Q: The target is a DUF2283 domain-containing protein from a Chloroflexota bacterium.

Target sequence: MEPVLPLSEDMADAIEVRVNEVGDILYLRFLRAKIATGREFGDWRNLDYDSEGRLIGVELIGLPRGVSLRGLPEADRIREALIAHGPPKLRVEGYEVFHPLNEPAPTV

Starting nanobody, numbered sequentially along the chain: QVQLVESGGGLVQAGGSLRLSCAASGFTFELRRMYWYRQAPGKEREWVAAINQSGSLTEYADSVKGRFTISRDNAKNTVYLQMNSLKPEDTAVYYCYVYDGDDYWGQGTQVTVSA

Folding the sequences together gives this model.
């Protein structure tokens, strides 16, 4: 049985969600492509584009105080992906997203 | 191969000033935000300051606001941290940081503020 590729909506639902090592930056990757340009989208939100002008990722900064998804391209899909697949400490309240700073690893 | 190299740390008396530099290479510097973090002995690494791509927007941790200034020179691929009115509580290793598909940290530069 050949693997079934997801439909286009399923591929979009595979938005990759990553919180950085420190816990204060959320990155959402829509496509695995090289970043060629970027655009500031206010309030410490940034959009990354490839050389063909496709939106490939979104960077959100300041998670401990909260970051708004409002007005972002694909905001509703991002919100649904964070609720469904976000890291355990990530919290979504409406269109506001929160994550505490990560604690240092315990001494072994 | 992203590379961040901090410099400018040292020993200074309380009330003094230092200017840190971070030379960046291996990525398109003007397309990325830059950050300073610090880690004091026995404490978690904490965010200190951030600067957007153009340098037009800056943000600071409450503990350093009004005393520290982040800036950048996109022609030199360098980000700076001007630290004024230093306190013993500012003693830490200071790290330059960028997120460019992954986390990249410099090796850090030690700042020691004596009473």
């Amino acid at each position: 049985m050949e693997p079934v590729l997801p439909l286009s909506e399923d591929m979009a639902d595979a938005i990759e969600v990553r919180v950085n090592e420190v816990g204060d930056i959320l990155y959402l990757r829509f496509l695995r492509a090289k970043i060629a340009t970027g655009r500031e989208f206010g309030d410490w939100r940034n959009l990354d584009y490839d050389s063909e002008g496709r939106l490939i990722g979104v960077e959100l900064i300041g998670l401990p105080r909260g970051v708004s998804l409002r007005g972002l391209p694909e905001a509703d899909r991002i919100r649904e992906a964070l609720i469904a697949h976000g890291p355990p400490k990530l919290r979504v309240e409406g269109y506001e997203v929160f994550h505490p700073l990560n604690e240092p690893a315990p001494t072994v | 191969q992203v590379q961040l190299v901090e410099s400018g740390g040292g020993l200074v008396q309380a009330g003094g000033s230092l200017r840190l530099s971070c030379a960046a290479s291996g990525f398109t510097f003007e397309l990325r935000r830059m950050y300073w973090y610090r880690q004091a002995p026995g404490k978690e690494r904490e965010w200190v300051a951030a600067i957007n791509q153009s340098g037009s927007l800056t943000e600071y941790a409450d503990s350093v606001k009004g005393r520290f200034t982040i800036s950048r020179d996109n022609a030199k691929n360098t980000v700076y941290l001007q630290m004024n009115s230093l306190k013993p509580e500012d003693t830490a290793v200071y790290y330059c940081y960028v997120y460019d598909g992954d986390d990249y940290w410099g090796q850090g530069t030690q700042v020691t503020v004596s009473a």

A: The structures and effects discussed here are a structural model's predictions, unverified by measurement.

Q: Is the p.Arg33Lys variant, edited in CDR1, a stronger binder than the starting design?

A: No, it is predicted to be equivalent. Arginine lies against target Trp44, Asn46, Glu59 and Ile61, forming a salt bridge with that glutamate. The shorter lysine keeps only Trp44 and Ile61, so the bridge seems to add little. The starting sequence remains the working design.

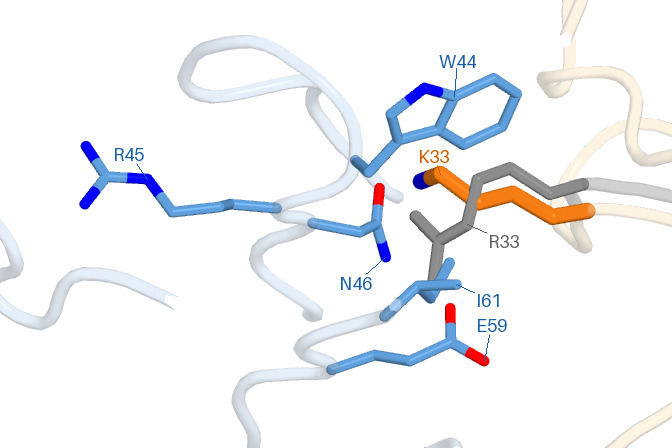
Binder edit p.Arg33Lys beside target Trp44, Asn46, Glu59 and Ile61, with the old side chain gray, the new one orange and target residues blue. These views use one predicted model apiece and draw its polar contacts as dashes; only those that persist from model to model count as bonds in the text.

Q: Say we put p.Leu57Lys into CDR2. Gain, loss, or no real change?

A: No real change is predicted, so leucine stays. It rests on target Trp44, while lysine lies against target Glu40 instead, apparently an even trade.

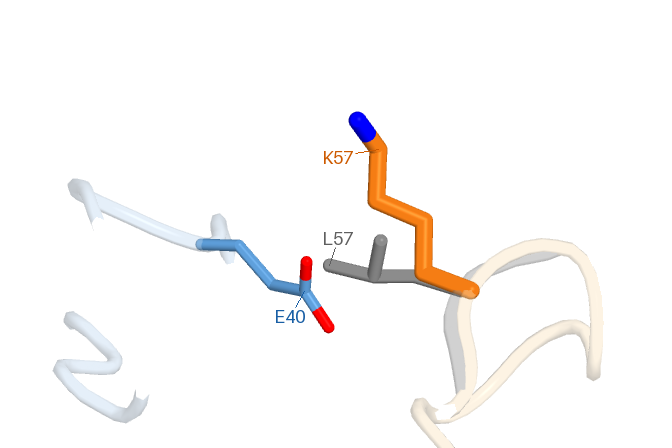
Binder edit p.Leu57Lys near target Glu40, with the old binder laid onto the new pose.

Q: Would you expect p.Tyr35Glu in CDR1, with p.Asp103Ala in CDR3, to help the binder engage?

A: No, the pair should hinder engagement severely, and is dropped. Tyr35 covers target Ile25 and Ile61, and Asp103 forms a salt bridge with target Arg18, though close to the like-charged Glu21. The variant cannot be placed reliably, so its contacts are unknown. A charge facing two isoleucines is plausibly costly, but either edit could be responsible.

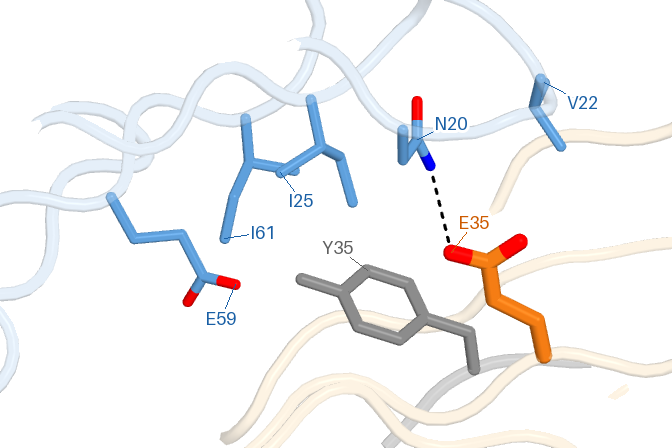
Binder edit p.Tyr35Glu with target Val22, Ile25, Glu59 and Ile61.

Q: Does p.Arg32Lys in CDR1 make a stronger binder?

A: No, it is modelled as equivalent, and arginine stays. Arg32 lies against target Ile35 and pairs with target Asp48. Lysine only grazes Ile35, and binder Leu31 loses contact with target Thr37. These contacts seem dispensable here.

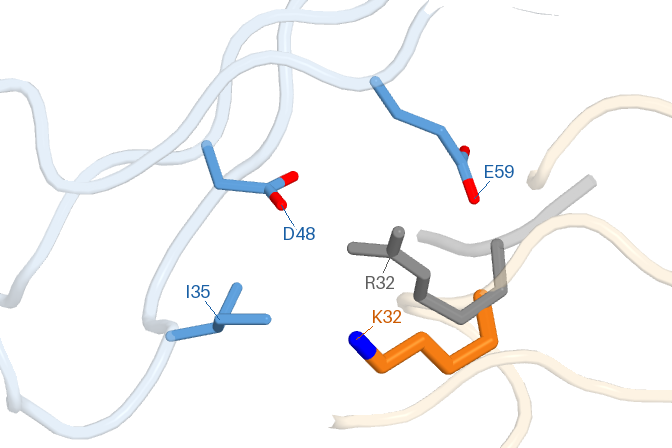
Binder edit p.Arg32Lys with target Ile35, Asp48 and Glu59.

Q: Suppose we combine p.Leu57Met with p.Asp100Ile in CDR3. Gain, loss, or neither?

A: Neither, by prediction, so the working design stands. Methionine preserves leucine's greasy contact with target Trp44. Asp100 only brushes target Ile35, and isoleucine finds no lasting partner. Elsewhere, the binder's Gly101 backbone gains a hydrogen bond to target Arg18, while binder Glu44 leaves target Pro104.

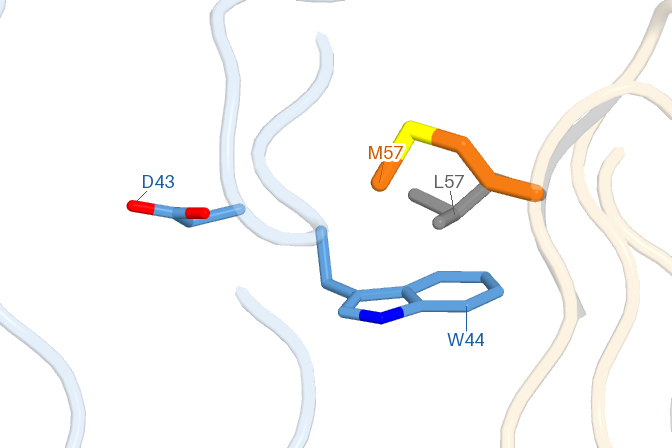
Binder edit p.Leu57Met beside target Asp43 and Trp44.

Q: Should p.Tyr97Glu with p.Asp103Asn, both in CDR3, help engagement?

A: No, they are expected to hinder it severely, and neither is kept. Tyr97 hydrogen-bonds to target Asn20 and rests on Ile25, while Asp103 pairs with Arg18. No dependable pose emerges for the variant. Losing the ring, the salt bridge or both could explain this; as in the third step, Asp103 changes alongside a tyrosine.

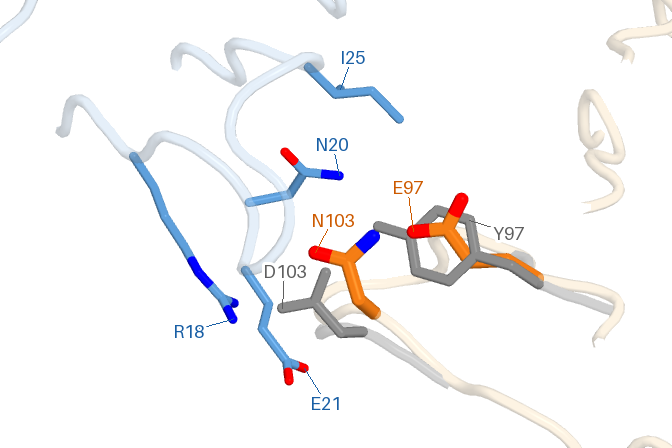
Binder edits p.Asp103Asn and p.Tyr97Glu with target Arg18, Asn20, Glu21 and Ile25, the variant laid onto the earlier design's pose.

Q: Is a variant with p.Leu57Val and p.Glu59Ile, both in CDR2, stronger?

A: No, the prediction is equivalent, so neither carries forward. Valine contacts target Glu40 in place of Trp44. Isoleucine still leans on Trp44, but gives up the binder glutamate's hydrogen bond to it and the salt bridge to Arg65 in a target helix. The Gly101 backbone bond to target Arg18 appears again and may compensate.

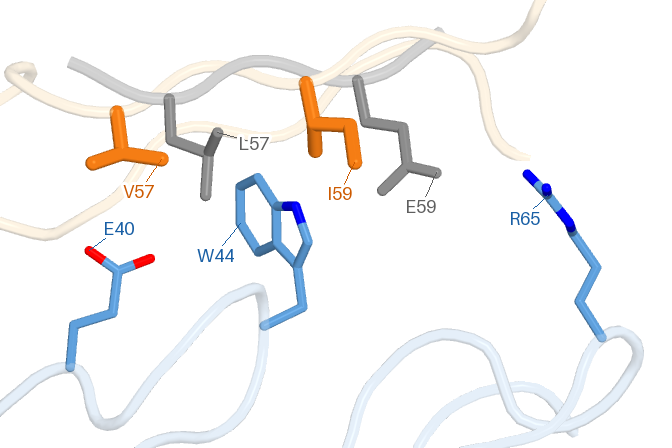
Binder edits p.Glu59Ile and p.Leu57Val with target Glu40, Trp44 and Arg65.

Q: Say we introduce p.Leu31Asp and p.Arg33Phe into CDR1. Gain, loss, or no real change?

A: A large predicted gain, and this becomes the working design. Leu31 rests on target Thr37; aspartate instead sits against Gly38 and hydrogen-bonds to its backbone, while its own backbone bonds to target Asn46. Phenylalanine gives up arginine's salt bridge but spreads across target Glu40, Trp44, Arg45, Asn46, Glu59 and Ile61. A flat ring probably suits this strand surface, though the two edits cannot be credited separately. Binder Leu57 also reaches target Asp43, while binder Asp102 loses its salt bridge to Arg18.

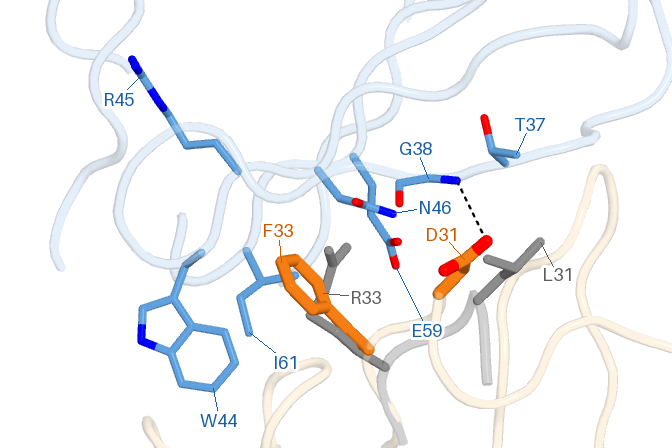
Binder edits p.Arg33Phe and p.Leu31Asp with target Thr37, Gly38, Trp44, Asn46, Glu59 and Ile61.

Q: Would you expect p.Leu57Ile with p.Glu59Asn to help?

A: No, they should hinder engagement, and are set aside. Both still touch target Trp44, but position 57 loses Asp43 and position 59 loses the Arg65 salt bridge. Binder Asp31 also loses its bond to the target's Gly38 backbone, and Phe33 leaves target Glu59. Since losing the Arg65 bridge was tolerated earlier, these distant shifts may matter, although new contacts form too.

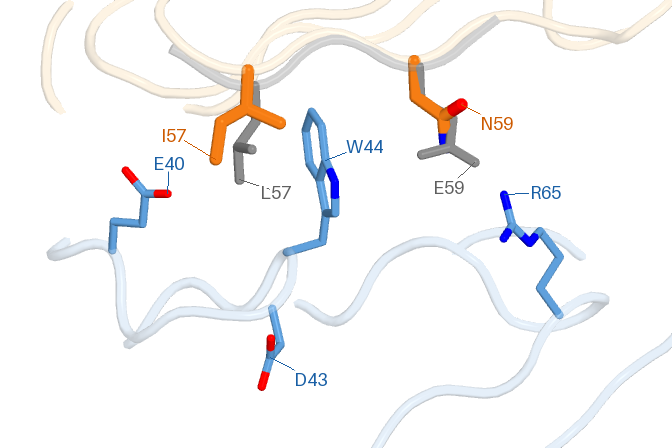
Binder edits p.Leu57Ile and p.Glu59Asn with target Glu40, Asp43, Trp44 and Arg65.

Q: Do p.Asp31Glu and p.Phe33Asn give a stronger binder than the working design?

A: No, a weaker one is predicted, so neither stays. The longer glutamate keeps the bond to the target's Gly38 backbone and touches Thr37, but the backbone bond to Asn46 goes. Asparagine replaces the ring's broad packing with a hydrogen bond to target Glu59. That lost coverage is a likely cost, though it is not isolated here.

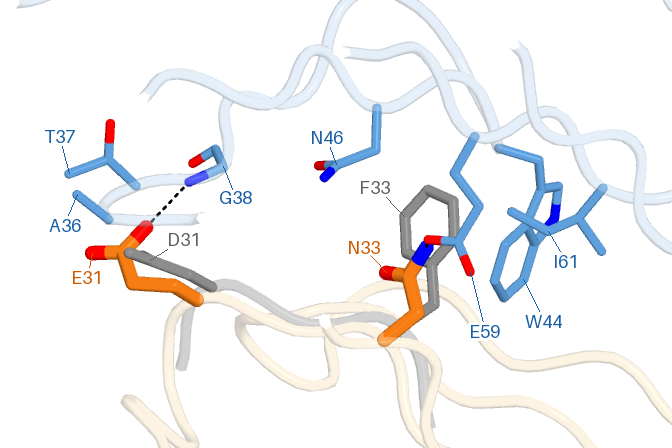
Binder edits p.Phe33Asn and p.Asp31Glu with target Thr37, Gly38, Trp44, Asn46 and Glu59.

Q: Take p.Asp31Tyr with p.Phe33Ile. Gain, loss, or neither?

A: A large computed loss, and both are discarded. Tyrosine lies on target Ala36 and Thr37 without aspartate's hydrogen bonds. Isoleucine reaches only target Trp44 and Ile61, and binder Asn52 stops packing against Glu40 and Trp44. Hydrophobic character alone seems insufficient for this pair of positions.

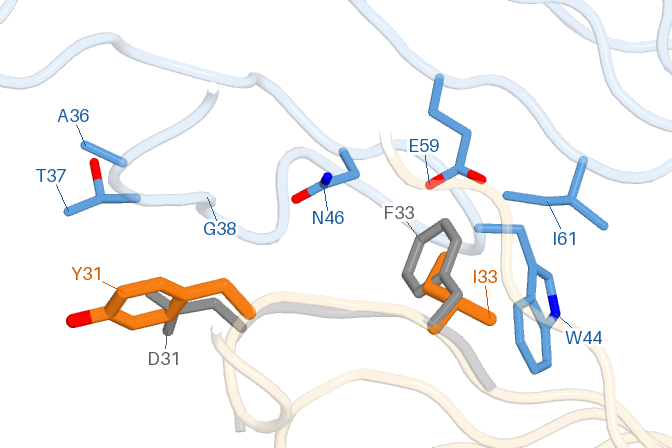
Binder edits p.Phe33Ile and p.Asp31Tyr with target Ala36, Thr37, Gly38, Trp44 and Ile61.

Q: Should p.Tyr99Ile in CDR3 help the binder engage?

A: Yes, it should help, and it joins the working design. Tyrosine rests on target Tyr27 and hydrogen-bonds to Arg29. Isoleucine loses that bond but nestles among target Ile25, Tyr27 and Glu59, suggesting that a compact, branched side chain fits better. Binder Asp102 now pairs with target Arg29, the Gly101 backbone bonds to target Arg18, and framework Arg45 pairs with target Glu21.

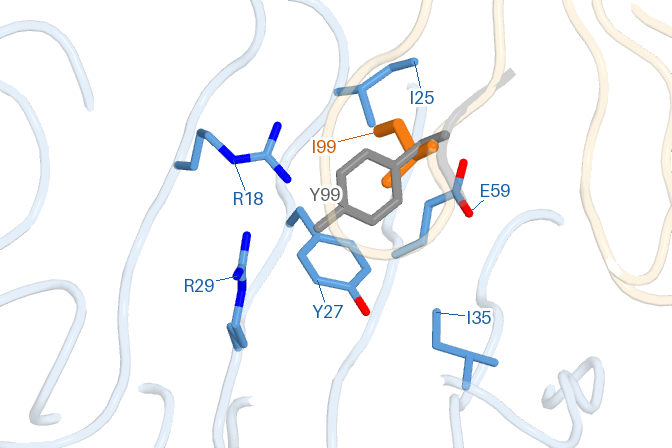
Binder edit p.Tyr99Ile with target Ile25, Tyr27, Arg29 and Glu59.

Q: Is the variant carrying p.Leu57Met and p.Asp100Glu stronger?

A: No, it is predicted to be equivalent, and is not adopted. Methionine matches leucine's contacts with target Asp43 and Trp44. Glutamate settles against target Ile35, which aspartate only skims, while binder Asp31 loses its backbone bond to target Asn46.

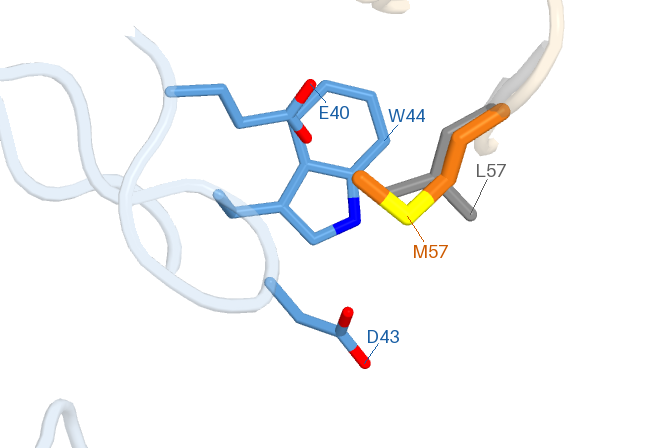
Binder edit p.Leu57Met with target Glu40, Asp43 and Trp44.

Q: Say we make p.Phe33Lys alone. Gain, loss, or no real change?

A: A predicted loss, so phenylalanine stays. Lysine forms a salt bridge with target Glu40, hydrogen-bonds to Asn46 and touches Trp44 and Ile61, but lacks the ring's contacts with target Arg45 and Glu59. The backbone bond from binder Asp31 to Asn46 also goes. This step isolates position 33, and suggests that a broad ring is worth more there than a complementary charge.

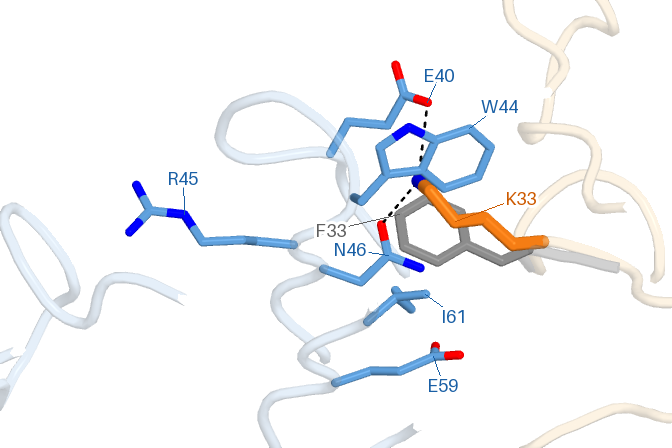
Binder edit p.Phe33Lys with target Glu40, Trp44, Arg45, Asn46 and Glu59.

Q: Would p.Tyr35Phe with p.Asp102Phe in CDR3 help?

A: No, predicted engagement seems unaffected, and the working design stands. Phe35 still covers target Ile25 and Ile61, without tyrosine's hydrogen bond to target Glu59, so the hydroxyl looks optional. Phe102 lies against target Arg29 in place of a salt bridge, a reasonable trade for an aromatic ring. Binder Asp31 again loses its backbone bond to Asn46.

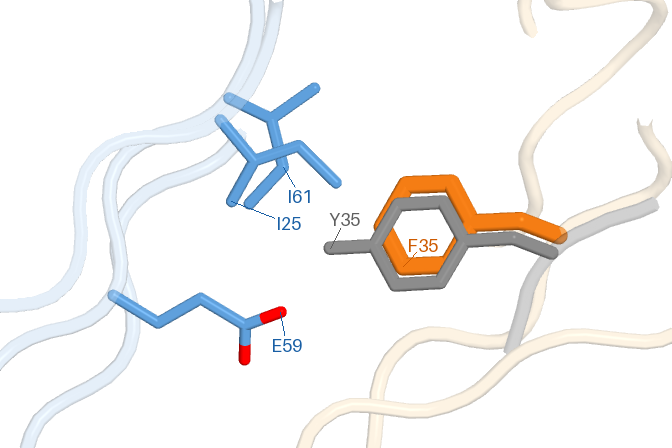
Binder edit p.Tyr35Phe with target Ile25, Glu59 and Ile61.

Q: Does p.Ile99Lys make a stronger binder?

A: No, it is predicted to be much weaker, and isoleucine stays. Lysine still touches target Tyr27 and Glu59, but leaves Ile25 and brings a positive charge near target Arg18, probably causing repulsion. The binder also loses the Gly101 bond to Arg18, the Arg45 bridge to target Glu21, and framework Tyr37's packing on target Asp24.

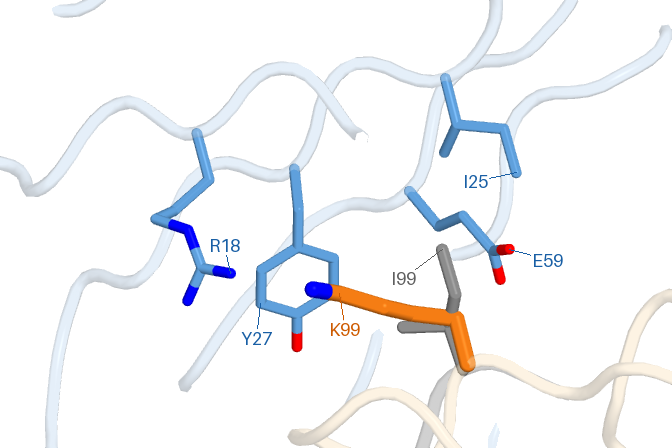
Binder edit p.Ile99Lys with target Arg18, Ile25, Tyr27 and Glu59.

Q: Which design is best overall?

A: The one carrying p.Leu31Asp, p.Arg33Phe and p.Tyr99Ile. It is predicted to bind far better than the start, with a confidently modelled interface.

Its sequence: QVQLVESGGGLVQAGGSLRLSCAASGFTFEDRFMYWYRQAPGKEREWVAAINQSGSLTEYADSVKGRFTISRDNAKNTVYLQMNSLKPEDTAVYYCYVIDGDDYWGQGTQVTVSA

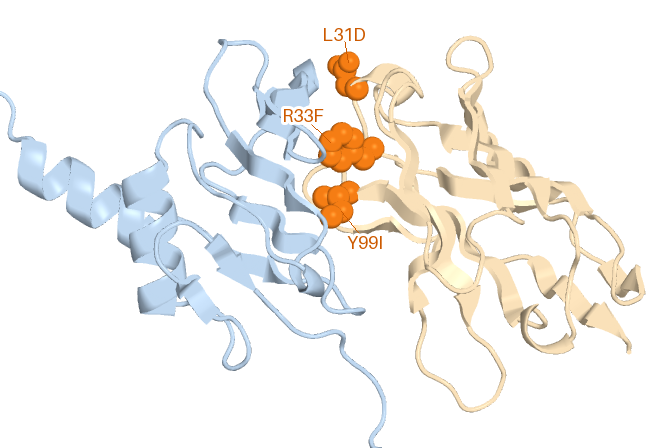
The whole final complex, with the target pale blue, the binder pale orange and side chains that differ from the start as orange spheres.

Q: What does this target want from a binder?

A: The predictions favor close packing across its strands: an aromatic ring at binder position 33 over target Trp44 and Asn46, another at 35 over Ile25 and Ile61, and a compact hydrophobic side chain at 99 against Ile25 and Tyr27. Aspartate at 31, bonding to the target's Gly38 backbone, accompanies the best designs, though its own contribution is never isolated.

They also favor retaining binder Tyr97 against target Ile25 and Asp103 beside Arg18, on the evidence of paired edits only. Binder positions 32, 57, 100 and 102 look more permissive, although changing 57 and 59 together can cost predicted affinity. The things to avoid are a positive charge at 99, giving up the ring at 33, and probably an acid in place of the tyrosine at 35 or 97.